# Fitting a minibinder to 7,8-dihydroneopterin aldolase

How can a small protein cover a greasy patch while satisfying the charges around it? This site on 7,8-dihydroneopterin aldolase from Alphaproteobacteria poses that problem, with nonpolar helical surfaces lying among acidic and basic side chains. Nothing here was measured: the structures and all effects on binding are a model's predictions.

Target sequence: MAPKARSSRAAPQNLRRVFIRDLTLEAQIGIYPKERKRPQRVIVSIDMMVKEDRRPHGDEIAGVVSYEEAVHVAEAIASSGHINLVETLAERVAEACLKDRRVVSVRVRVEKPDIFRQAAGVGVEIERKRPGAARPERR

Starting binder: MSEELKEVLEKMEKNKDKYSILRMIAELIKALAKNGFNEEEVDKIADEFARLYNSGGDFSLLYKLIQ

This is the structural model for those sequences.
């Protein structure tokens, strides 16, 4: 008789996408000396996949992962001091969002829109997932 | 620790039934950065905060980490 653990895969939880598109922030970011002296525009996009939890009846903001909270996270990180790489900013935003257990995955894009006049922006996009209800990675 | 950090921690404790963890993490990050903590220190403190929040622990334990 097969172990119950193999058939115990929980039904996928309902997920909600909570997103912010093209949030314009100022950040001290980059490795060149002039970038260390002055903030520049960055454009941050965040997409979170969030578990729908059982809620109290009624429309309450306190129990919900909201886009407003992700804006606050991005703002706090962008203004927290000099950052060398756009990837580092993206990683810190993603890691902060994942500290909420309800967030199962997050995609973060960070763009510098003012680097090349022929491009609307250059940057990185990363995706980070919570492995199940997993604990932080070793190391 | 600075008076500003103490006020933020007190606000977080007072409002933990009202604020989501992400809102409190954002306030914590902002306050720590403003008070001279580097990004590695901020991340470590935010991780401990999240651990305490998720386990129902006492946020006063952060006072020892922040000193």
């Amino acid at each position: 008789m097969a172990p119950k653990a193999r058939s115990s895969r929980a039904a996928p939880q309902n997920l909600r996408r909570v997103f912010i598109r093209d949030l314009t922030l100022e950040a001290q970011i980059g490795i060149y000396p002039k970038e260390r002296k002055r903030p520049q525009r960055v454009i941050v996009s965040i997409d979170m996949m969030v578990k729908e939890d059982r809620r109290p009846h009624g429309d309450e903001i306190a129990g919900v992962v909201s886009y407003e909270e992700a804006v606050h996270v991005a703002e706090a990180i962008a203004s927290s001091g000099h950052i060398n790489l756009v990837e580092t900013l993206a990683e810190r935003v993603a890691e902060a969002c994942l500290k909420d257990r309800r967030v199962v995955s997050v995609r973060v894009r960070v763009e510098k829109p003012d680097i090349f006049r022929q491009a609307a922006g250059v940057g990185v996009e990363i995706e980070r997932k919570r492995p199940g209800a997993a604990r932080p990675e070793r190391r | 620790m600075s008076e500003e950090l103490k006020e933020v921690l007190e606000k977080m404790e007072k409002n933990k039934d009202k604020y989501s963890i992400l809102r409190m993490i954002a306030e914590l990050i902002k306050a720590l950065a403003k008070n001279g903590f580097n990004e590695e220190e901020v991340d470590k403190i935010a991780d401990e905060f999240a651990r305490l929040y998720n386990s129902g622990g006492d946020f006063s334990l952060l006072y020892k980490l922040i000193q």

The 67-residue binder lays helix 2 across target V73, A76, I77 and C97, while helix 3 faces target R92, K99 and R101. Each mutant is built on the best design so far and compared with it.

## Helix 2 and the end of helix 3

Problem: Binder I21 rests against target D100. What does I21Q do?

Solution: By the model, binding is about as likely as before, so I21 stays. Glutamine still touches D100 and hydrogen-bonds to the target backbone at K99, perhaps offsetting the lost hydrophobic surface.

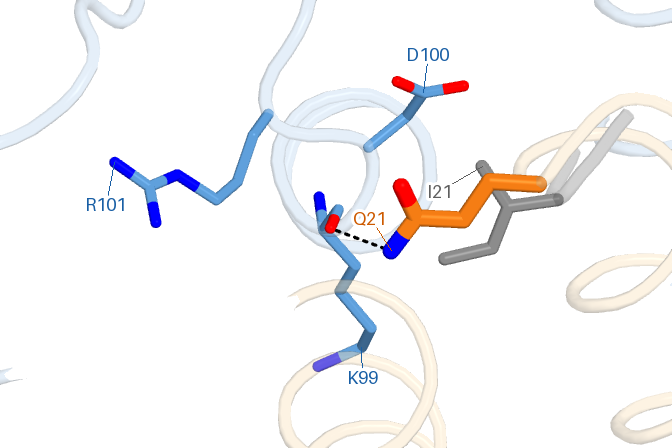
I21Q near target K99, D100 and R101, with the old side chain gray, the new one orange and target residues blue. Only one of the repeated predictions is pictured each time, with dashes for its possible hydrogen bonds; the text goes by what most predictions agree on, which may be fewer bonds.

Problem: Binder S20 hydrogen-bonds to target E69, and L22 nestles against target C97 and D100. How does S20N+L22Y fare?

Solution: It is far less likely to bind, by the model, and is dropped. No reliable pose emerges. Tyrosine may be too bulky, though either mutation could be responsible.

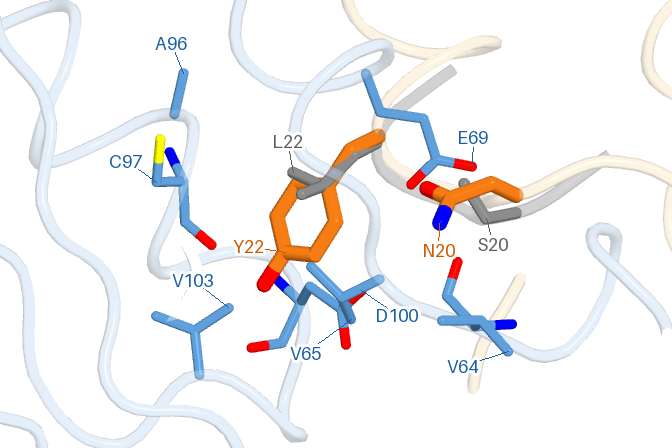
S20N+L22Y overlaid on the earlier pose, near target E69, C97 and D100.

Problem: Binder I29 covers target A76 and I77, while N54 hydrogen-bonds to target R101. What about I29R+N54T?

Solution: The model makes binding far less likely and cannot place the mutant confidently, so it is discarded. A charge on that nonpolar patch is a plausible cause, but N54T may contribute.

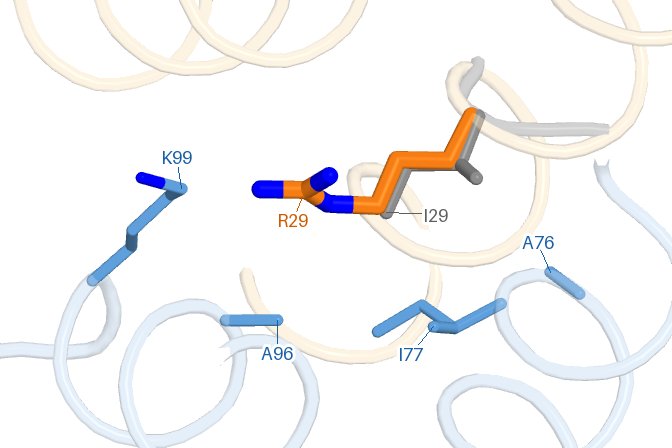
I29R overlaid on the earlier pose, near target A76 and I77.

Problem: Binder D17 grazes target A62, and N54 still meets target R101. What follows from D17N+N54D?

Solution: This mutant is more likely to bind, by the model, and becomes the best design so far. N17 has no steady target contact, whereas D54 forms a salt bridge with R101. Charge pairing probably helps, although the mutations came together.

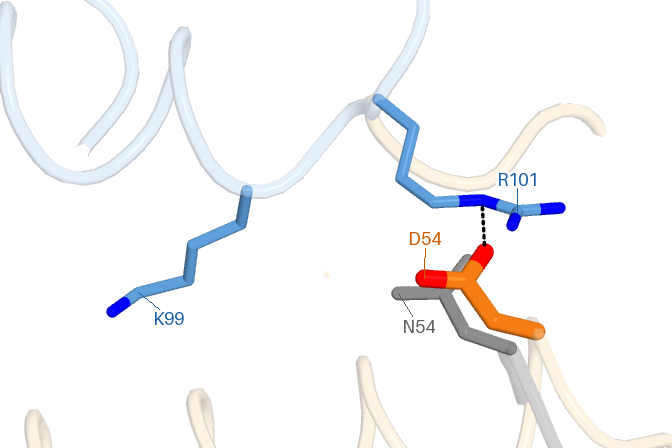
N54D beside target K99 and R101.

## The nonpolar patch and its basic edge

Problem: Binder L22 now touches target E69, V73, C97 and D100. What is the effect of L22A?

Solution: Binding becomes less likely in the model, and leucine stays. Alanine reaches only C97, and the binder shifts, gaining some contacts but losing those of A26 with target H72, I29 with target A76 and E39 with target R92. Leucine's bulk seems to seat the helix.

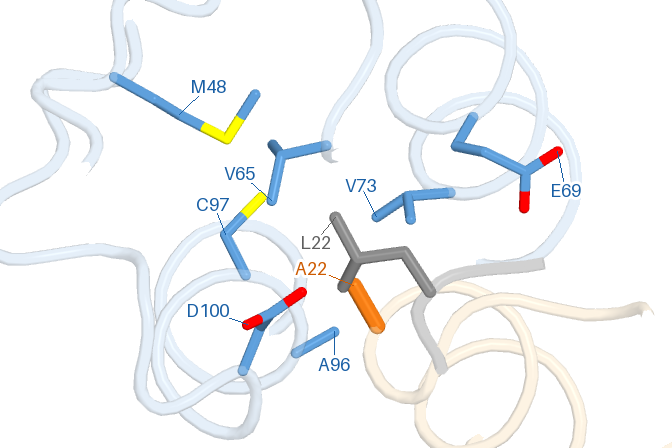
L22A among target E69, V73, C97 and D100.

Problem: With L22 in that same niche and binder D47 salt-bridged to target K99, how does L22Q+D47V do?

Solution: It is set aside as far less likely to bind, by the model. No dependable pose remains. Making the leucine site polar and removing lysine's partner could each be costly.

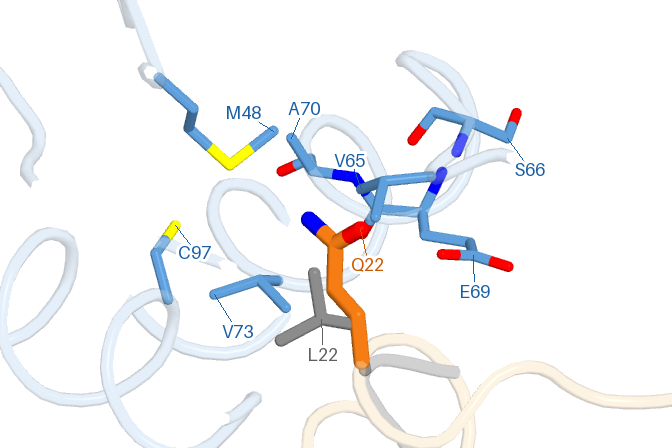
L22Q overlaid on the earlier pose, near target E69, V73 and C97.

Problem: Binder I29 lies on target A76 and I77, and A46 against target K99. What happens with I29M+A46D?

Solution: Predicted binding is far less likely, so neither is kept. M29 retains only I77, and D46 merely brushes K99. An acid near a lysine does not guarantee a salt bridge, though the blame cannot be divided here.

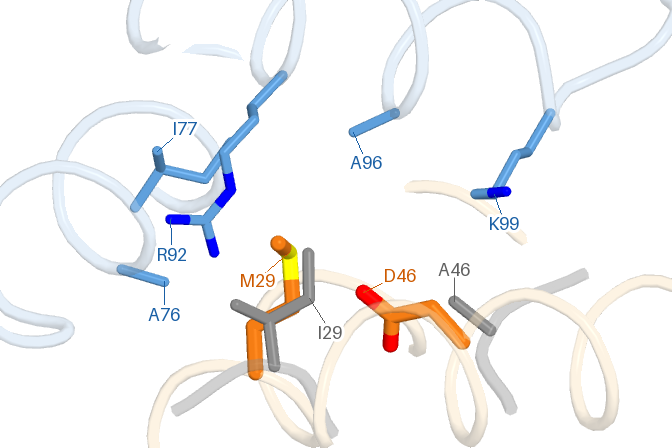
I29M+A46D near target A76, I77 and K99.

Problem: Binder D54 pairs with target R101. What does D54S change?

Solution: The model rates the mutant less likely to bind, and D54 remains. Serine hardly reaches R101, and the salt bridge disappears. This single mutation supports the inference that the acid helps.

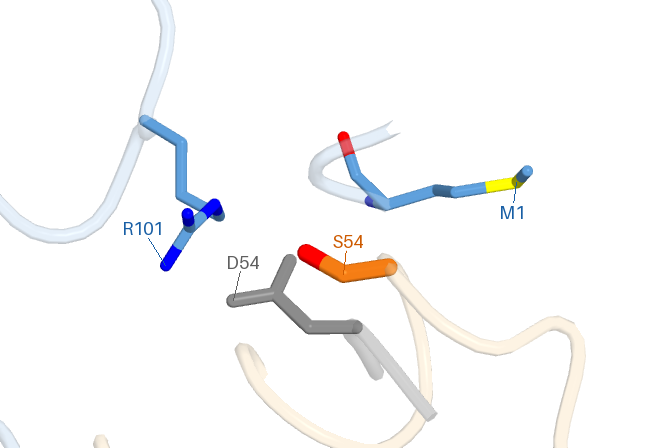
D54S beside target R101.

## Helix 3 and its neighbours on helix 2

Problem: Binder E39 forms a salt bridge with target R92. How does E39N compare?

Solution: By the model, it is more likely to bind, making it the best design so far. N39 hydrogen-bonds to target S80, R92 and the backbone of H82. The pose shifts: binder D43 trades target K99 for a salt bridge with R92 and escapes the like charge of target E95. Both the new bonds and that relief probably contribute.

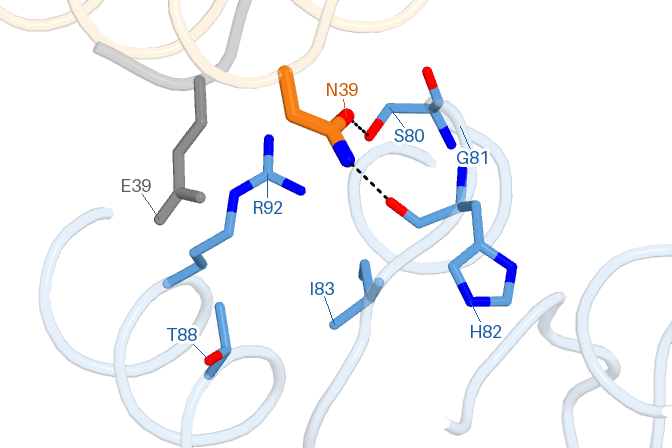
E39N among target S80, G81, H82 and R92.

Problem: Binder R23 leans on target E69, and A50 on target K99. What comes of R23K+A50L?

Solution: The pair is rejected, being far less likely to bind in the model. K23 has no steady contact, L50 scarcely meets K99, and binder D47 loses its K99 salt bridge. Leucine may crowd helix 3 away, but its effect is not isolated.

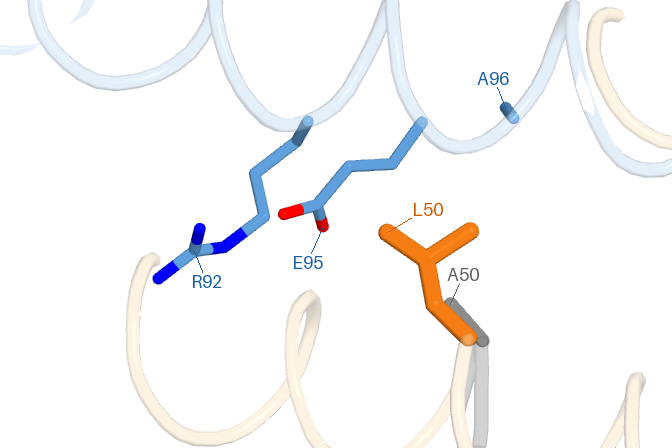
A50L near target R92, E95 and A96, with the old binder overlaid on the new pose.

Problem: Binder I29 still covers target A76 and I77. What about I29V?

Solution: The modelled likelihood of binding is essentially unchanged, and isoleucine stays. Valine keeps both contacts, suggesting that either branched, nonpolar side chain suffices.

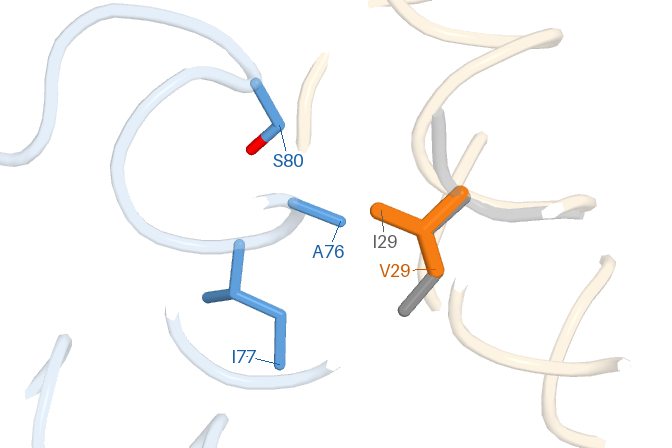
I29V beside target A76, I77 and S80.

Problem: Binder I25 lies along target K99, and D54 pairs with target R101. How does I25D+D54E fare?

Solution: Binding is far less likely, by the model, and both are dropped. D25 bridges to K99 and E54 to R101, but binder D47 loses its own K99 bridge. The acids may compete for one lysine, and D25 sacrifices hydrophobic surface; neither mutation is tested alone.

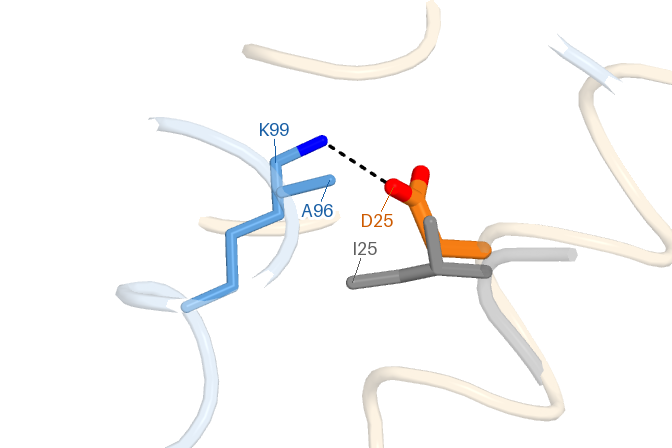
I25D beside target A96 and K99.

Problem: Binder K30 skims target A76, while D54 holds target R101. What does K30M+D54N do?

Solution: The model finds it far less likely to bind, with no trustworthy pose, so it is discarded. Losing the acid may hurt, but the starting binder docked with N54, so K30M may matter too.

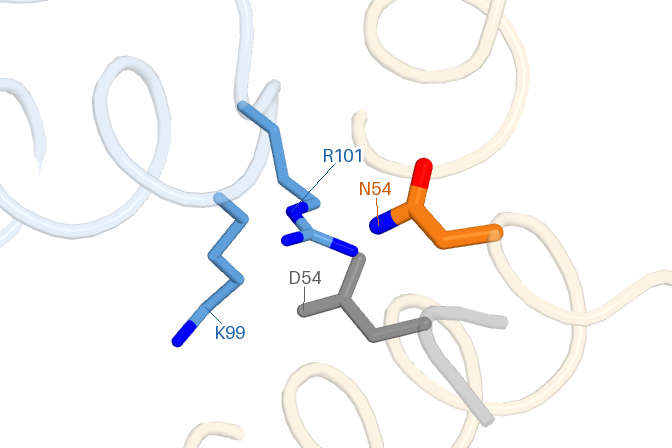
D54N near target K99 and R101.

## Helix 1 and the margins of the contact surface

Problem: Binder K11, in helix 1, makes no lasting target contact. What is the effect of K11Y?

Solution: This mutant is far less likely to bind, by the model, and lysine stays. Tyrosine makes no steady contact either, and the contacts do not explain the drop.

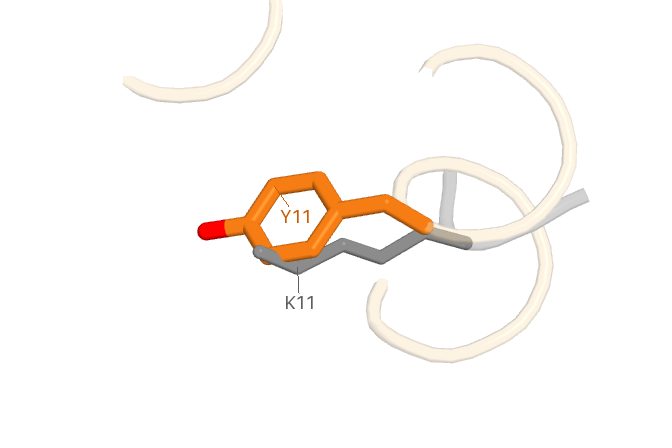
K11Y, with no target residue close enough to draw.

Problem: Binder L22 touches target V73, C97 and D100, and F37 grazes target S80. What about L22R+F37K?

Solution: Far less likely to bind in the model, the pair is left behind. Its pose is uncertain. Arginine probably suits the leucine niche poorly despite nearby D100, and losing phenylalanine could disturb the binder's fold.

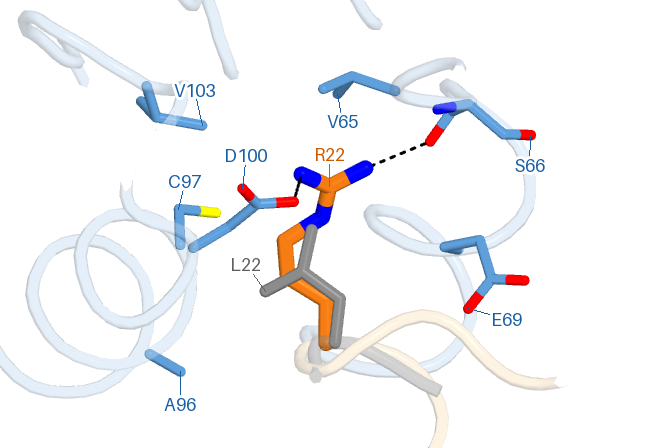
L22R overlaid on the earlier pose, near target E69, C97 and D100.

Problem: Binder K16 has no steady target contact, and V42 just reaches target R92. What follows from K16R+V42I?

Solution: The model makes binding more likely, and this becomes the best design so far. R16 still has no steady partner, while I42 lightly touches target S80 and R92. Such faint contacts do not explain the gain or assign it to either mutation.

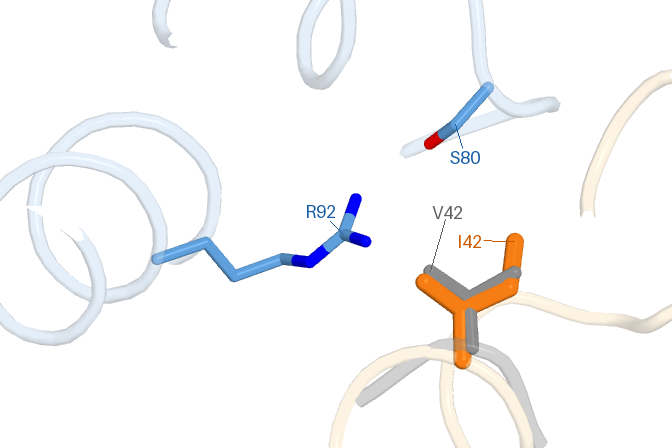
V42I near target S80 and R92.

Problem: Binder I21 now rests on target K99 and D100. How does I21N compare?

Solution: By the model, binding is far less likely, so I21 stays. Asparagine keeps D100 but loses K99. It may be too short to make the compensating backbone bond that glutamine made, although that was in an earlier design.

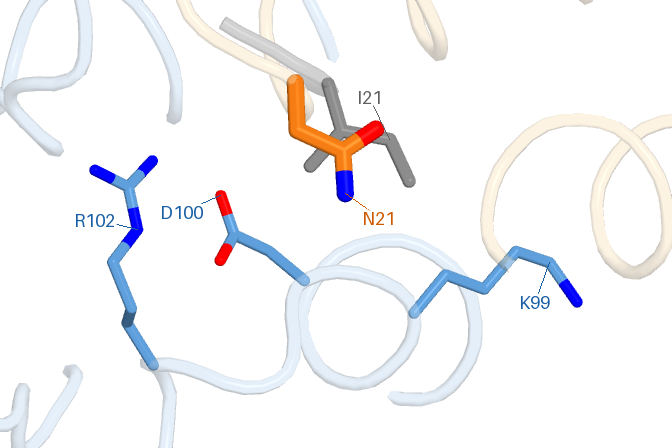
I21N near target K99, D100 and R102.

## What the target wants

The best design overall carries K16R+D17N+E39N+V42I+N54D. By the model, it is far more likely to bind than the start, and its predicted interface is confident.

Final binder: MSEELKEVLEKMEKNRNKYSILRMIAELIKALAKNGFNNEEIDKIADEFARLYDSGGDFSLLYKLIQ

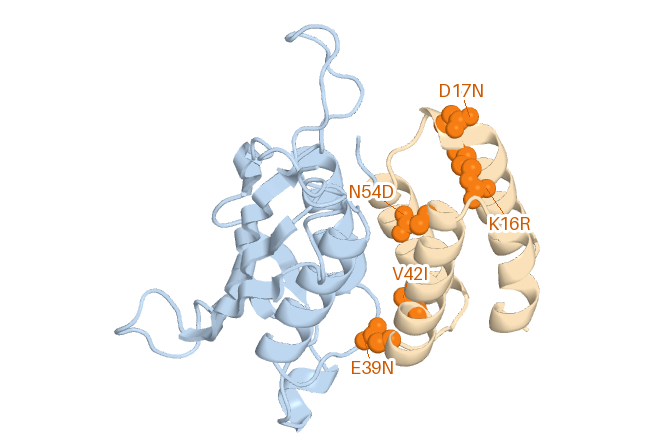
The final complex, with the target pale blue, the binder pale orange and side chains that differ from the start as orange spheres.

The predictions favor a largely nonpolar face on binder helix 2: leucine at 22 against target V73, C97 and D100, isoleucine or valine at 29 over target A76 and I77, and isoleucines at 21 and 25 along target K99.

On helix 3, they favor N39 hydrogen-bonding to target S80, H82 and R92, with D43 paired to target R92 and D47 to target K99. Aspartate is preferred at 54 beside target R101, although the final model shows contact there without the salt bridge.

They argue against alanine at 22, asparagine at 21, serine at 54 and tyrosine at 11. With less certainty, since these mutations came in pairs, they also discourage polar or aromatic side chains at 22, charges at 25 or 29, and replacing the small alanines at 46 and 50.